The target, an iron-containing alcohol dehydrogenase from Moraxella atlantae: MSVIKSITSPMKFLIQANLLSQLGEYLKPYGKAGLLVCDPFILQKVQQDTEATFKEHNIQAVFSKFSGETTDDEINRLRAIMDDNNAEFVVGLGGGKTLDTAKAVAYYQKVPVIIIRCRKTTDFRRWI

The starting design, a 90-residue minibinder: SNLPSAYDTLDRLLDLFGDDLRVRDIEPDPKRGRAILIVEVADPDEFVRRVRERFPNLISITPLSGGRRFRVIFRAPPDPLPVLYIINED

Computed backbone of the complex, before any changes:
């Protein structure tokens, strides 16, 4: 399992296995309420894996499935969810289109964006 | 037209190569309008060929010791950076 120690400010780049169970401590500097935009396939697992850490760190998380396309309508839908919940940051969890949508929402809402690219671990060890 | 950012370039690499590429580090250099990535790859020759073909913002590819690691430099203007970028490996 490949783990690189966190780098927070100003680089803010991590490569870490099993990070979701610790996510609350990484999000705490960005606010108490956030919107998490997730690939549909992973939403339930993300909710399950983050439940304890968000409770521990008093993070008020609102989860939304990404619809599948980065449209103005999708961005505006997510912005409305942020407004309704006083979200102070956006987290994108998934792959390309989901992450692009999270970036756009954060840009228009003028809040920080946290990008979590989810990858399957491969048998990379055999050729390192 | 607009060049992709450091993190957009990283996203495109991960999308293109999938499990055949592992990112070890990224160092944005907004002052010089570039990003430096350290990667490990399953197929070094295919990696070099495809990156040269598919990434017009490529500045250089430099092999590192071990034969499967590369330092890759891309032209990459600053963007509204994520405050935190995570590659969560399952």
């Amino acid at each position: 399992m490949s783990v690189i120690k966190s780098i927070t400010s100003p680089m803010k780049f991590l490569i870490q296995a099993n990070l979701l169970s610790q996510l609350g401590e990484y999000l705490k500097p960005y606010g108490k309420a956030g919107l998490l935009v997730c690939d549909p396939f992973i939403l339930q697992k993300v909710q399950q894996d983050t439940e304890a850490t968000f409770k521990e760190h008093n993070i008020q998380a609102v989860f939304s499935k990404f619809s599948g396309e980065t449209t103005d309508d999708e961005i505006n839908r997510l912005r409305a969810i942020m407004d309704d919940n006083n979200a102070e940051f956006v987290v994108g969890l998934g792959g390309g289109k989901t992450l692009d949508t999270a970036k756009a929402v954060a840009y228009y809402q003028k809040v920080p964006v946290i990008i979590i690219r989810c990858r399957k671990t491969t048998d990379f060890r055999r050729w390192i | 037209s607009n060049l992709p950012s450091a993190y957009d370039t990283l996203d495109r690499l991960l999308d293109l190569f999938g499990d055949d590429l592992r990112v070890r580090d990224i160092e944005p250099d907004p002052k010089r309008g570039r990003a430096i990535l350290i990667v490990e790859v399953a197929d070094p020759d295919e990696f070099v060929r495809r990156v040269r073909e598919r990434f017009p913002n490529l500045i250089s590819i430099t092999p590192l010791s071990g034969g499967r690691r590369f330092r890759v430099i891309f032209r990459a203007p600053p963007d509204p950076l994520p405050v935190l970028y995570i590659i969560n490996e399952d």

The site centred on two target strands, Lys12 to Ala17 and Val113 to Lys120. The binder's C-terminal strand ran between them, making backbone hydrogen bonds to both, while its first helix lay against the target's Phe13, Lys103 and Arg117. Every structure and outcome here came from prediction, and none from experiment. Each round tested binder substitutions against the baseline, the best design so far.

Round 1 was E40V+V41M+Y85I. Glu40 and Val41 grazed the target's Phe124 and Trp127, while Tyr85, in the C-terminal strand, rested on its Phe13 and Ile115. Applied to the baseline, the set disfavored binding in the prediction. No reliable pose emerged. Losing the aromatic ring may have hurt, but its effect could not be separated from the others.

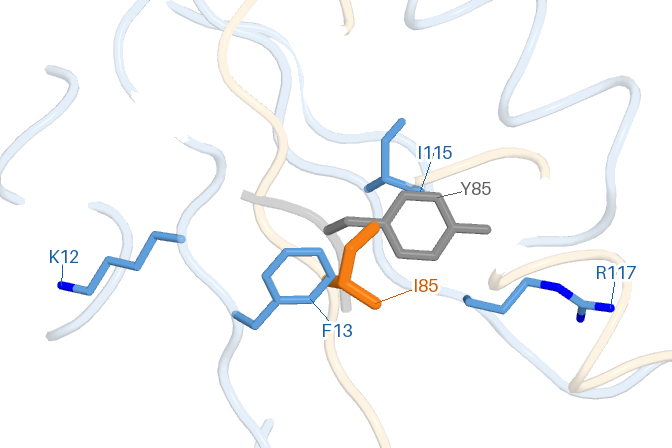
Y85I beside the target's Lys12, Phe13, Ile115 and Arg117, with the old side chain gray, the new one orange and target residues blue. In every panel, a dashed line is a polar contact in that particular model; the description keeps to bonds found in a majority of the models.

Round 2 was R22Y, in the first strand, where arginine leaned on the target's Phe124. When it was introduced, predicted binding held steady. Tyrosine kept that contact and added the target's Arg119, which the binder's Leu14 stopped touching, perhaps an even trade.

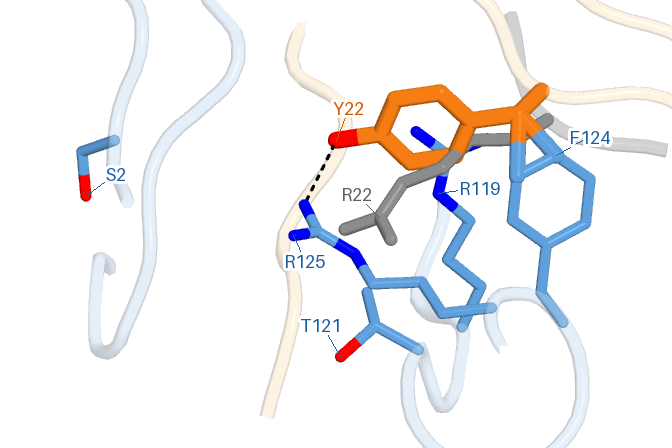
R22Y with the target's Arg119, Thr121 and Phe124.

Round 3, I86V, shortened a C-terminal strand residue nestled against the target's Leu14, Leu19 and Ile116. Computed binding stayed put. Valine kept the same partners and backbone bonds, so a slightly smaller branched hydrocarbon apparently sufficed.

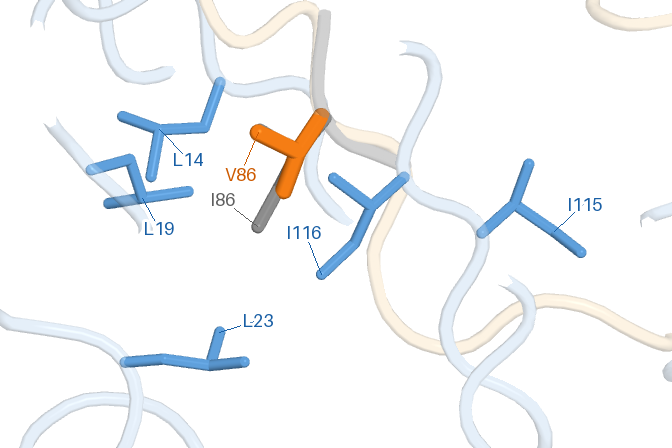
I86V among the target's Leu14, Leu19 and Ile116.

Round 4 was D15E+V23Q+E89Q. Helical Asp15 formed a salt bridge with the target's Arg117, Val23 touched its Ile15, and Glu89 bonded through the backbone to its Gln16. Together they were predicted to disfavor binding, and the binder could not be placed with confidence. A polar amide replacing the hydrophobic Val23 was one possible cause.

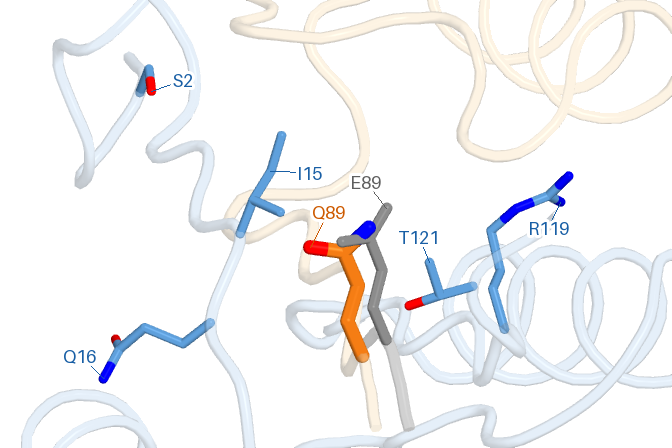
E89Q near the target's Ile15, Gln16 and Arg119.

Round 5, V41A, trimmed the loop residue that brushed the target's Phe124 and Trp127. With it, we saw steady binding in the model. Alanine still grazed Trp127, and the position probably contributed little either way.

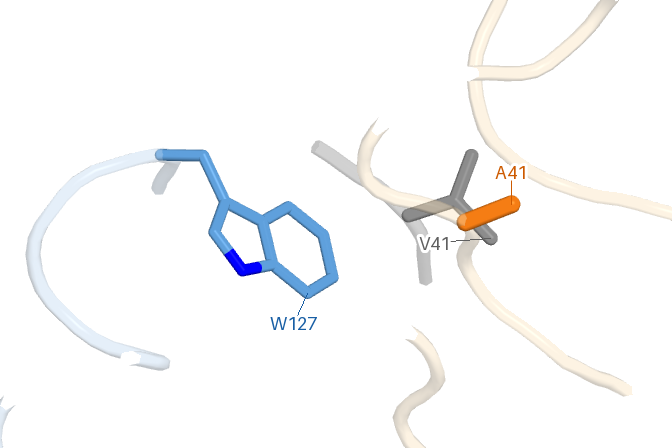
V41A beside the target's Trp127.

Round 6 was L84E, in the C-terminal strand, where leucine sat against the target's Lys12, Leu14 and Ile114. Predicted binding went down, leaving no trustworthy pose. Burying a carboxylate against hydrocarbon is costly, and the nearby lysine presumably could not compensate.

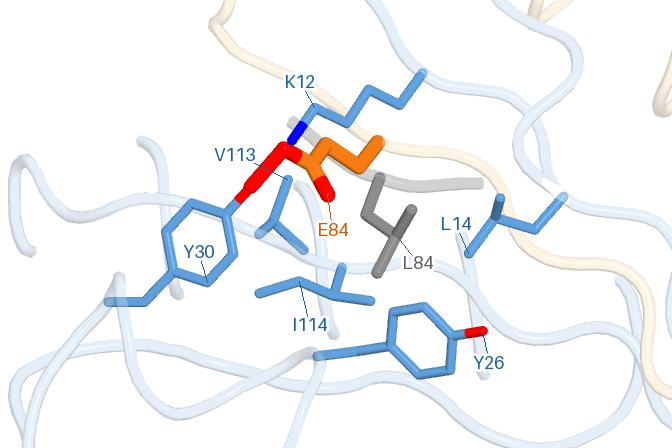
L84E among the target's Lys12, Leu14, Tyr30 and Ile114.

Round 7, R24Y, changed a first-strand residue that only skimmed the target's Ile15. It favored binding in the prediction and entered the baseline. Tyrosine hardly touched Ile15 either, though the binder's Val23 moved its contact from there to the target's Phe13. The contacts offered no clear explanation.

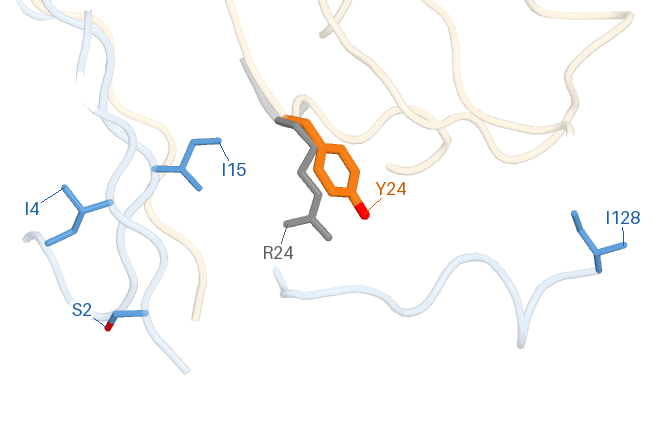
R24Y near the target's Ile4 and Ile15.

Round 8 was E89D. Near the strand's end, Glu89 now lay on the target's Ile15, with backbone bonds to Gln16 and Asn18. With aspartate, predicted binding was far looser and no dependable pose remained. The charge was unchanged, so the likelier problems were shorter reach and aspartate's poor fit to strands.

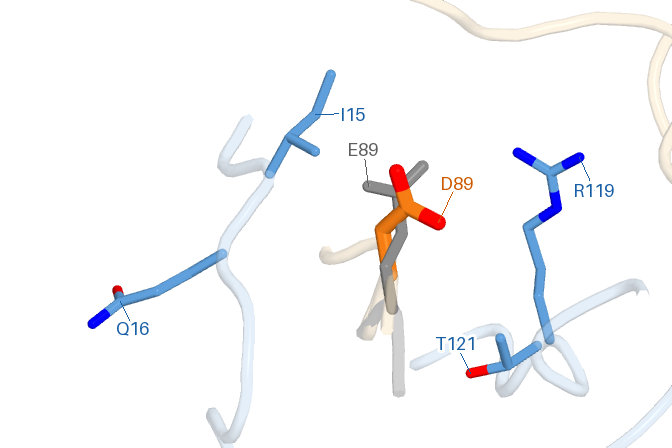
E89D with the target's Ile15, Gln16 and Arg119.

Round 9 was Y7K+D79E+E89K. Tyr7, in the first helix, covered the target's Met11 and Phe13, loop residue Asp79 had no stable partner, and Glu89 lay on the target's Ile15. Computed binding fell sharply, with no credible placement. New lysines near a site rich in positive charge may have been repelled, though no substitution was isolated.

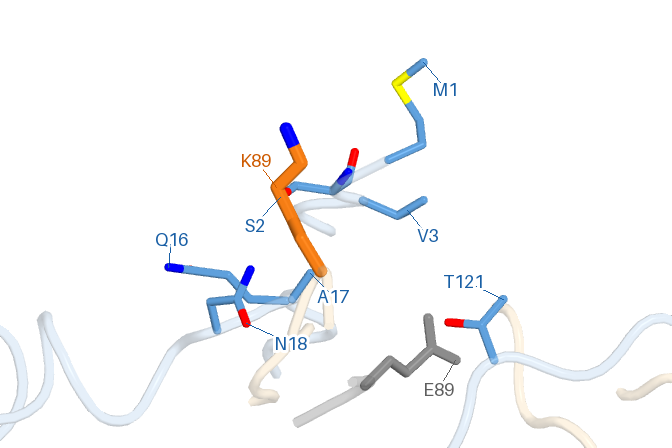
E89K, laid onto the earlier design's pose, near the target's Gln16, Ala17 and Asn18.

Round 10, Y7M, replaced only the ring lying on the target's Met11 and Phe13. It was predicted to favor binding and joined the baseline. Methionine reached the target's Lys103, Val113 and Ile115, while the binder's Val83 and Tyr85 picked up Met11. A flexible, uncharged side chain probably let this hydrophobic cluster settle together better.

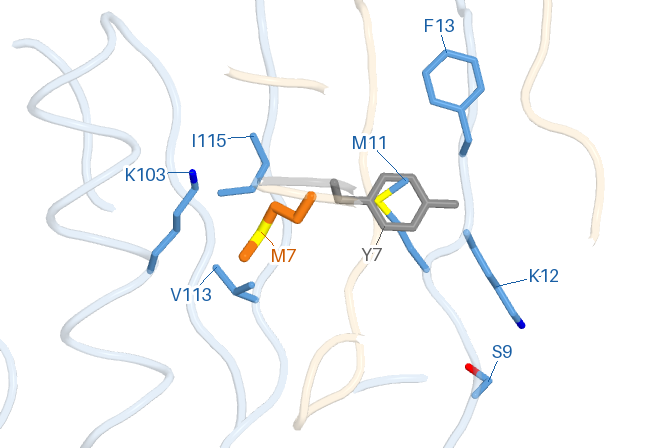
Y7M among the target's Met11, Phe13, Lys103, Val113 and Ile115.

Round 11, L84Q+Y85W+I86R, altered the middle of the C-terminal strand. Leu84 touched the target's Lys12, Tyr30 and Ile114; Tyr85 its Met11, Phe13, Ile115 and Arg117; and Ile86 its Leu14, Leu19 and Ile116. We saw much looser binding in the model, and no convincing pose. Polar groups at 84 and 86 plausibly spoiled the hydrophobic packing, and tryptophan could not be judged separately.

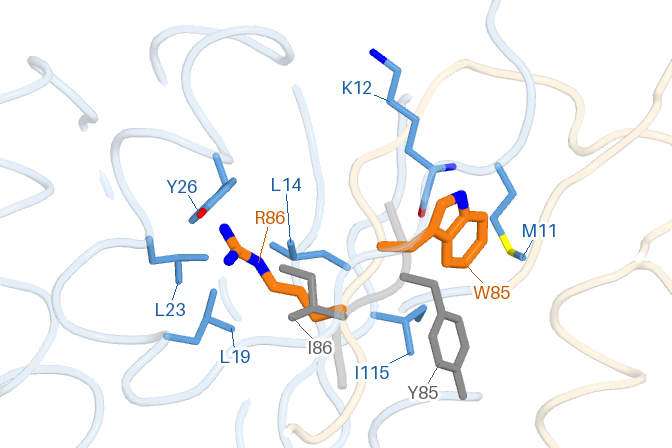
I86R and Y85W, laid onto the earlier design's pose, with the target's Met11, Leu14, Leu19 and Ile115.

Round 12 was L21D, in a loop that made only glancing contact with the target's Arg119 and Trp127. Predicted binding stayed put, and the baseline kept leucine. Aspartate found no lasting partner, and small gains and losses elsewhere seemed to cancel.

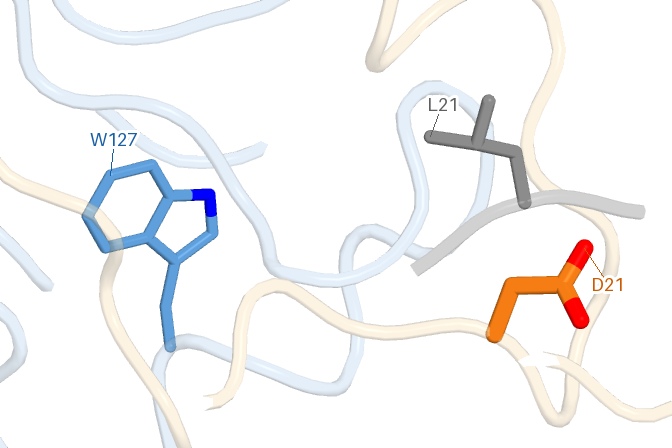
L21D near the target's Trp127.

Round 13, I26F, enlarged a first-strand residue resting on the target's Phe13. Applied to the baseline, it favored binding in the model and was kept. The ring spanned the target's Met11 and Phe13, the binder's Pro28 also reached Met11, and its Tyr85 gained a hydrogen bond to the target's Arg117. Fuller coverage of this nonpolar patch was the likely benefit.

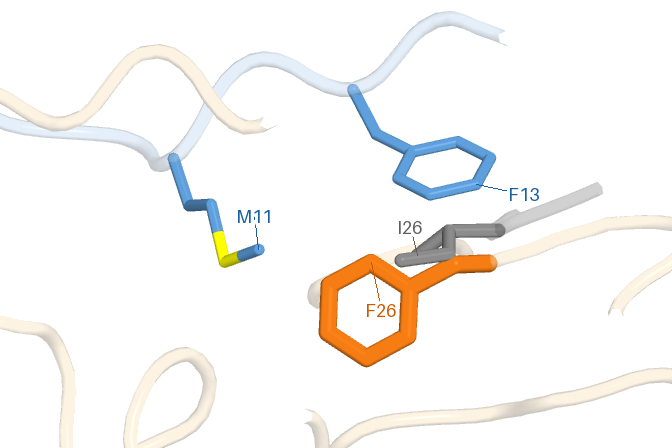
I26F against the target's Met11 and Phe13.

Round 14 was E89P, where glutamate touched the target's Ile15 and paired with the Gln16 backbone. Introducing it gave looser predicted binding. Proline contacted the target's Ile15, Gln16 and Ala17, but the bond to Gln16 vanished, as did those from the binder's Asn88 to target Leu19 and Asp90 to target Arg119. Lacking an amide hydrogen, proline probably frayed the strand's end.

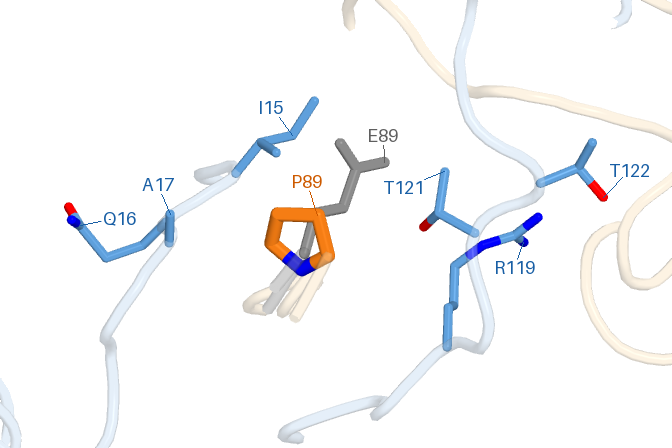
E89P with the target's Ile15, Gln16, Ala17 and Arg119.

Round 15 was D20N+L21D+E89L. Loop residue Asp20 grazed the target's Trp127, the Leu21 backbone bonded to its Arg119, and Glu89 lay along its Ile15 and Gln16. Computed binding dropped steeply. Leu89 packed widely, from the target's Ile15 to Phe124, while Asn20 and Asp21 touched little. The pose shifted, and the binder's Leu10 lost the target's Phe13. That rearrangement may have outweighed the new packing.

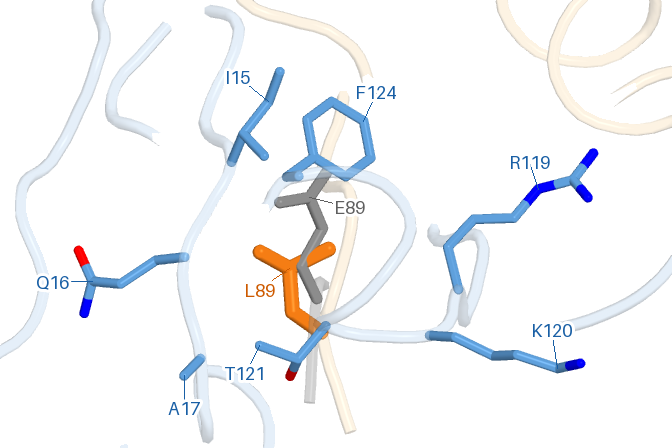
E89L in round 15, with the target's Ile15, Gln16, Ala17, Arg119 and Phe124.

Round 16 was L21D+G33R+E89L. Leu21 and Glu89 started with those same contacts, and Gly33, in the second strand, had no consistent partner. The set was predicted to favor binding and became the baseline. Leu89 lay on the target's Ile15 and Gln16, keeping the backbone bond, while Asp21 and Arg33 made no regular contact. The pose shifted here too, giving salt bridges from the binder's Asp8 to target Arg117 and from Asp11 to target Arg119, and taking Asp11 away from the target's like-charged Asp100. Better charge pairing may explain the gain. Since L21D+E89L also appeared in round 15, keeping Asp20 or adding Arg33 evidently mattered, but the contacts did not show which.

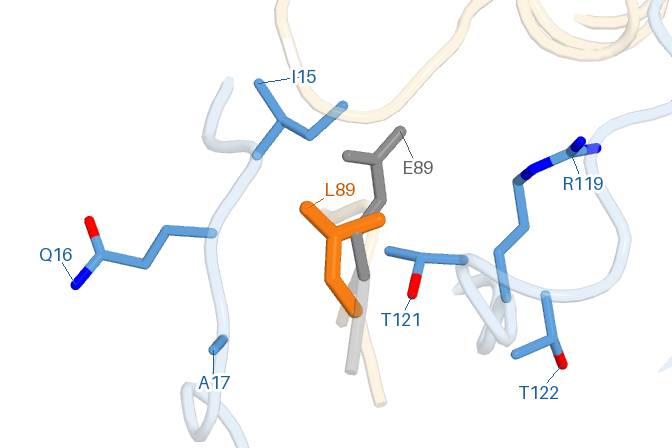
E89L in round 16, with the target's Ile15, Gln16, Ala17 and Arg119.

Round 17 was F17Q+I86K+L89V. Loop residue Phe17 rested on the target's Phe124, Ile86 on its Leu14, Leu19 and Ile116, and Leu89 on its Ile15 and Gln16. Predicted binding became far looser, and no pose was reliable. A charge in the hydrophobic pocket around position 86 was a suspect, as in round 11, though the other substitutions also removed nonpolar surface.

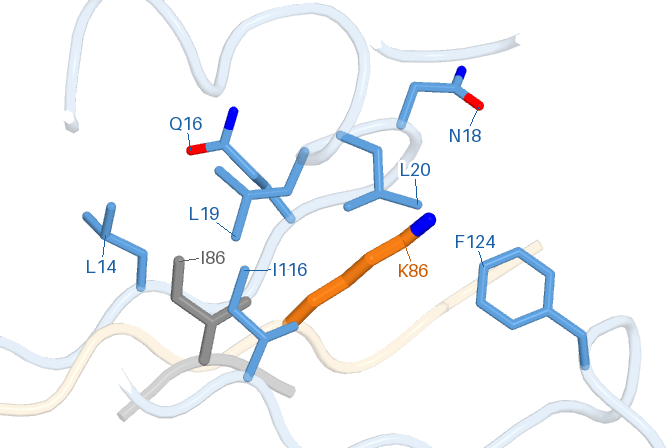
I86K among the target's Leu14, Leu19, Leu20 and Ile116.

The best design came from round 16, carried Y7M+L21D+R24Y+I26F+G33R+E89L, and was predicted to bind far better than the start, with a confidently modelled interface: SNLPSAMDTLDRLLDLFGDDDRVYDFEPDPKRRRAILIVEVADPDEFVRRVRERFPNLISITPLSGGRRFRVIFRAPPDPLPVLYIINLD

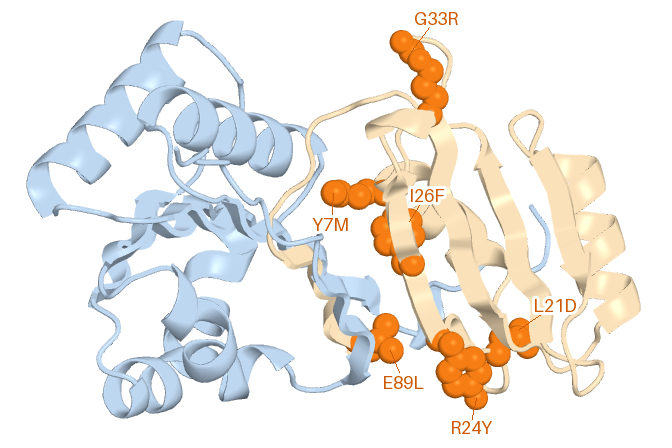
The whole final complex, with the target pale blue, the binder pale orange and side chains that differ from the start as orange spheres.

Above all, the predictions favored an unbroken binder strand, residues 83 to 90, hydrogen-bonded to both target strands. They favored leucine at 84 against the target's Leu14, Tyr30 and Ile114, and isoleucine or valine at 86 against its Leu14, Leu19 and Ile116. Tyr85 and Phe26 supplied aromatic cover for the target's Met11 and Phe13, and methionine was preferred to tyrosine at 7. Acidic residues at 8, 11 and 15 complemented the target's Arg117 and Arg119. Position 89 suited a residue that could keep backbone pairing and cover the target's Ile15, as glutamate did, or leucine in the right context. The predictions argued against glutamate at 84, against aspartate or proline at 89 and, from combined substitutions only, against positive charge at 86.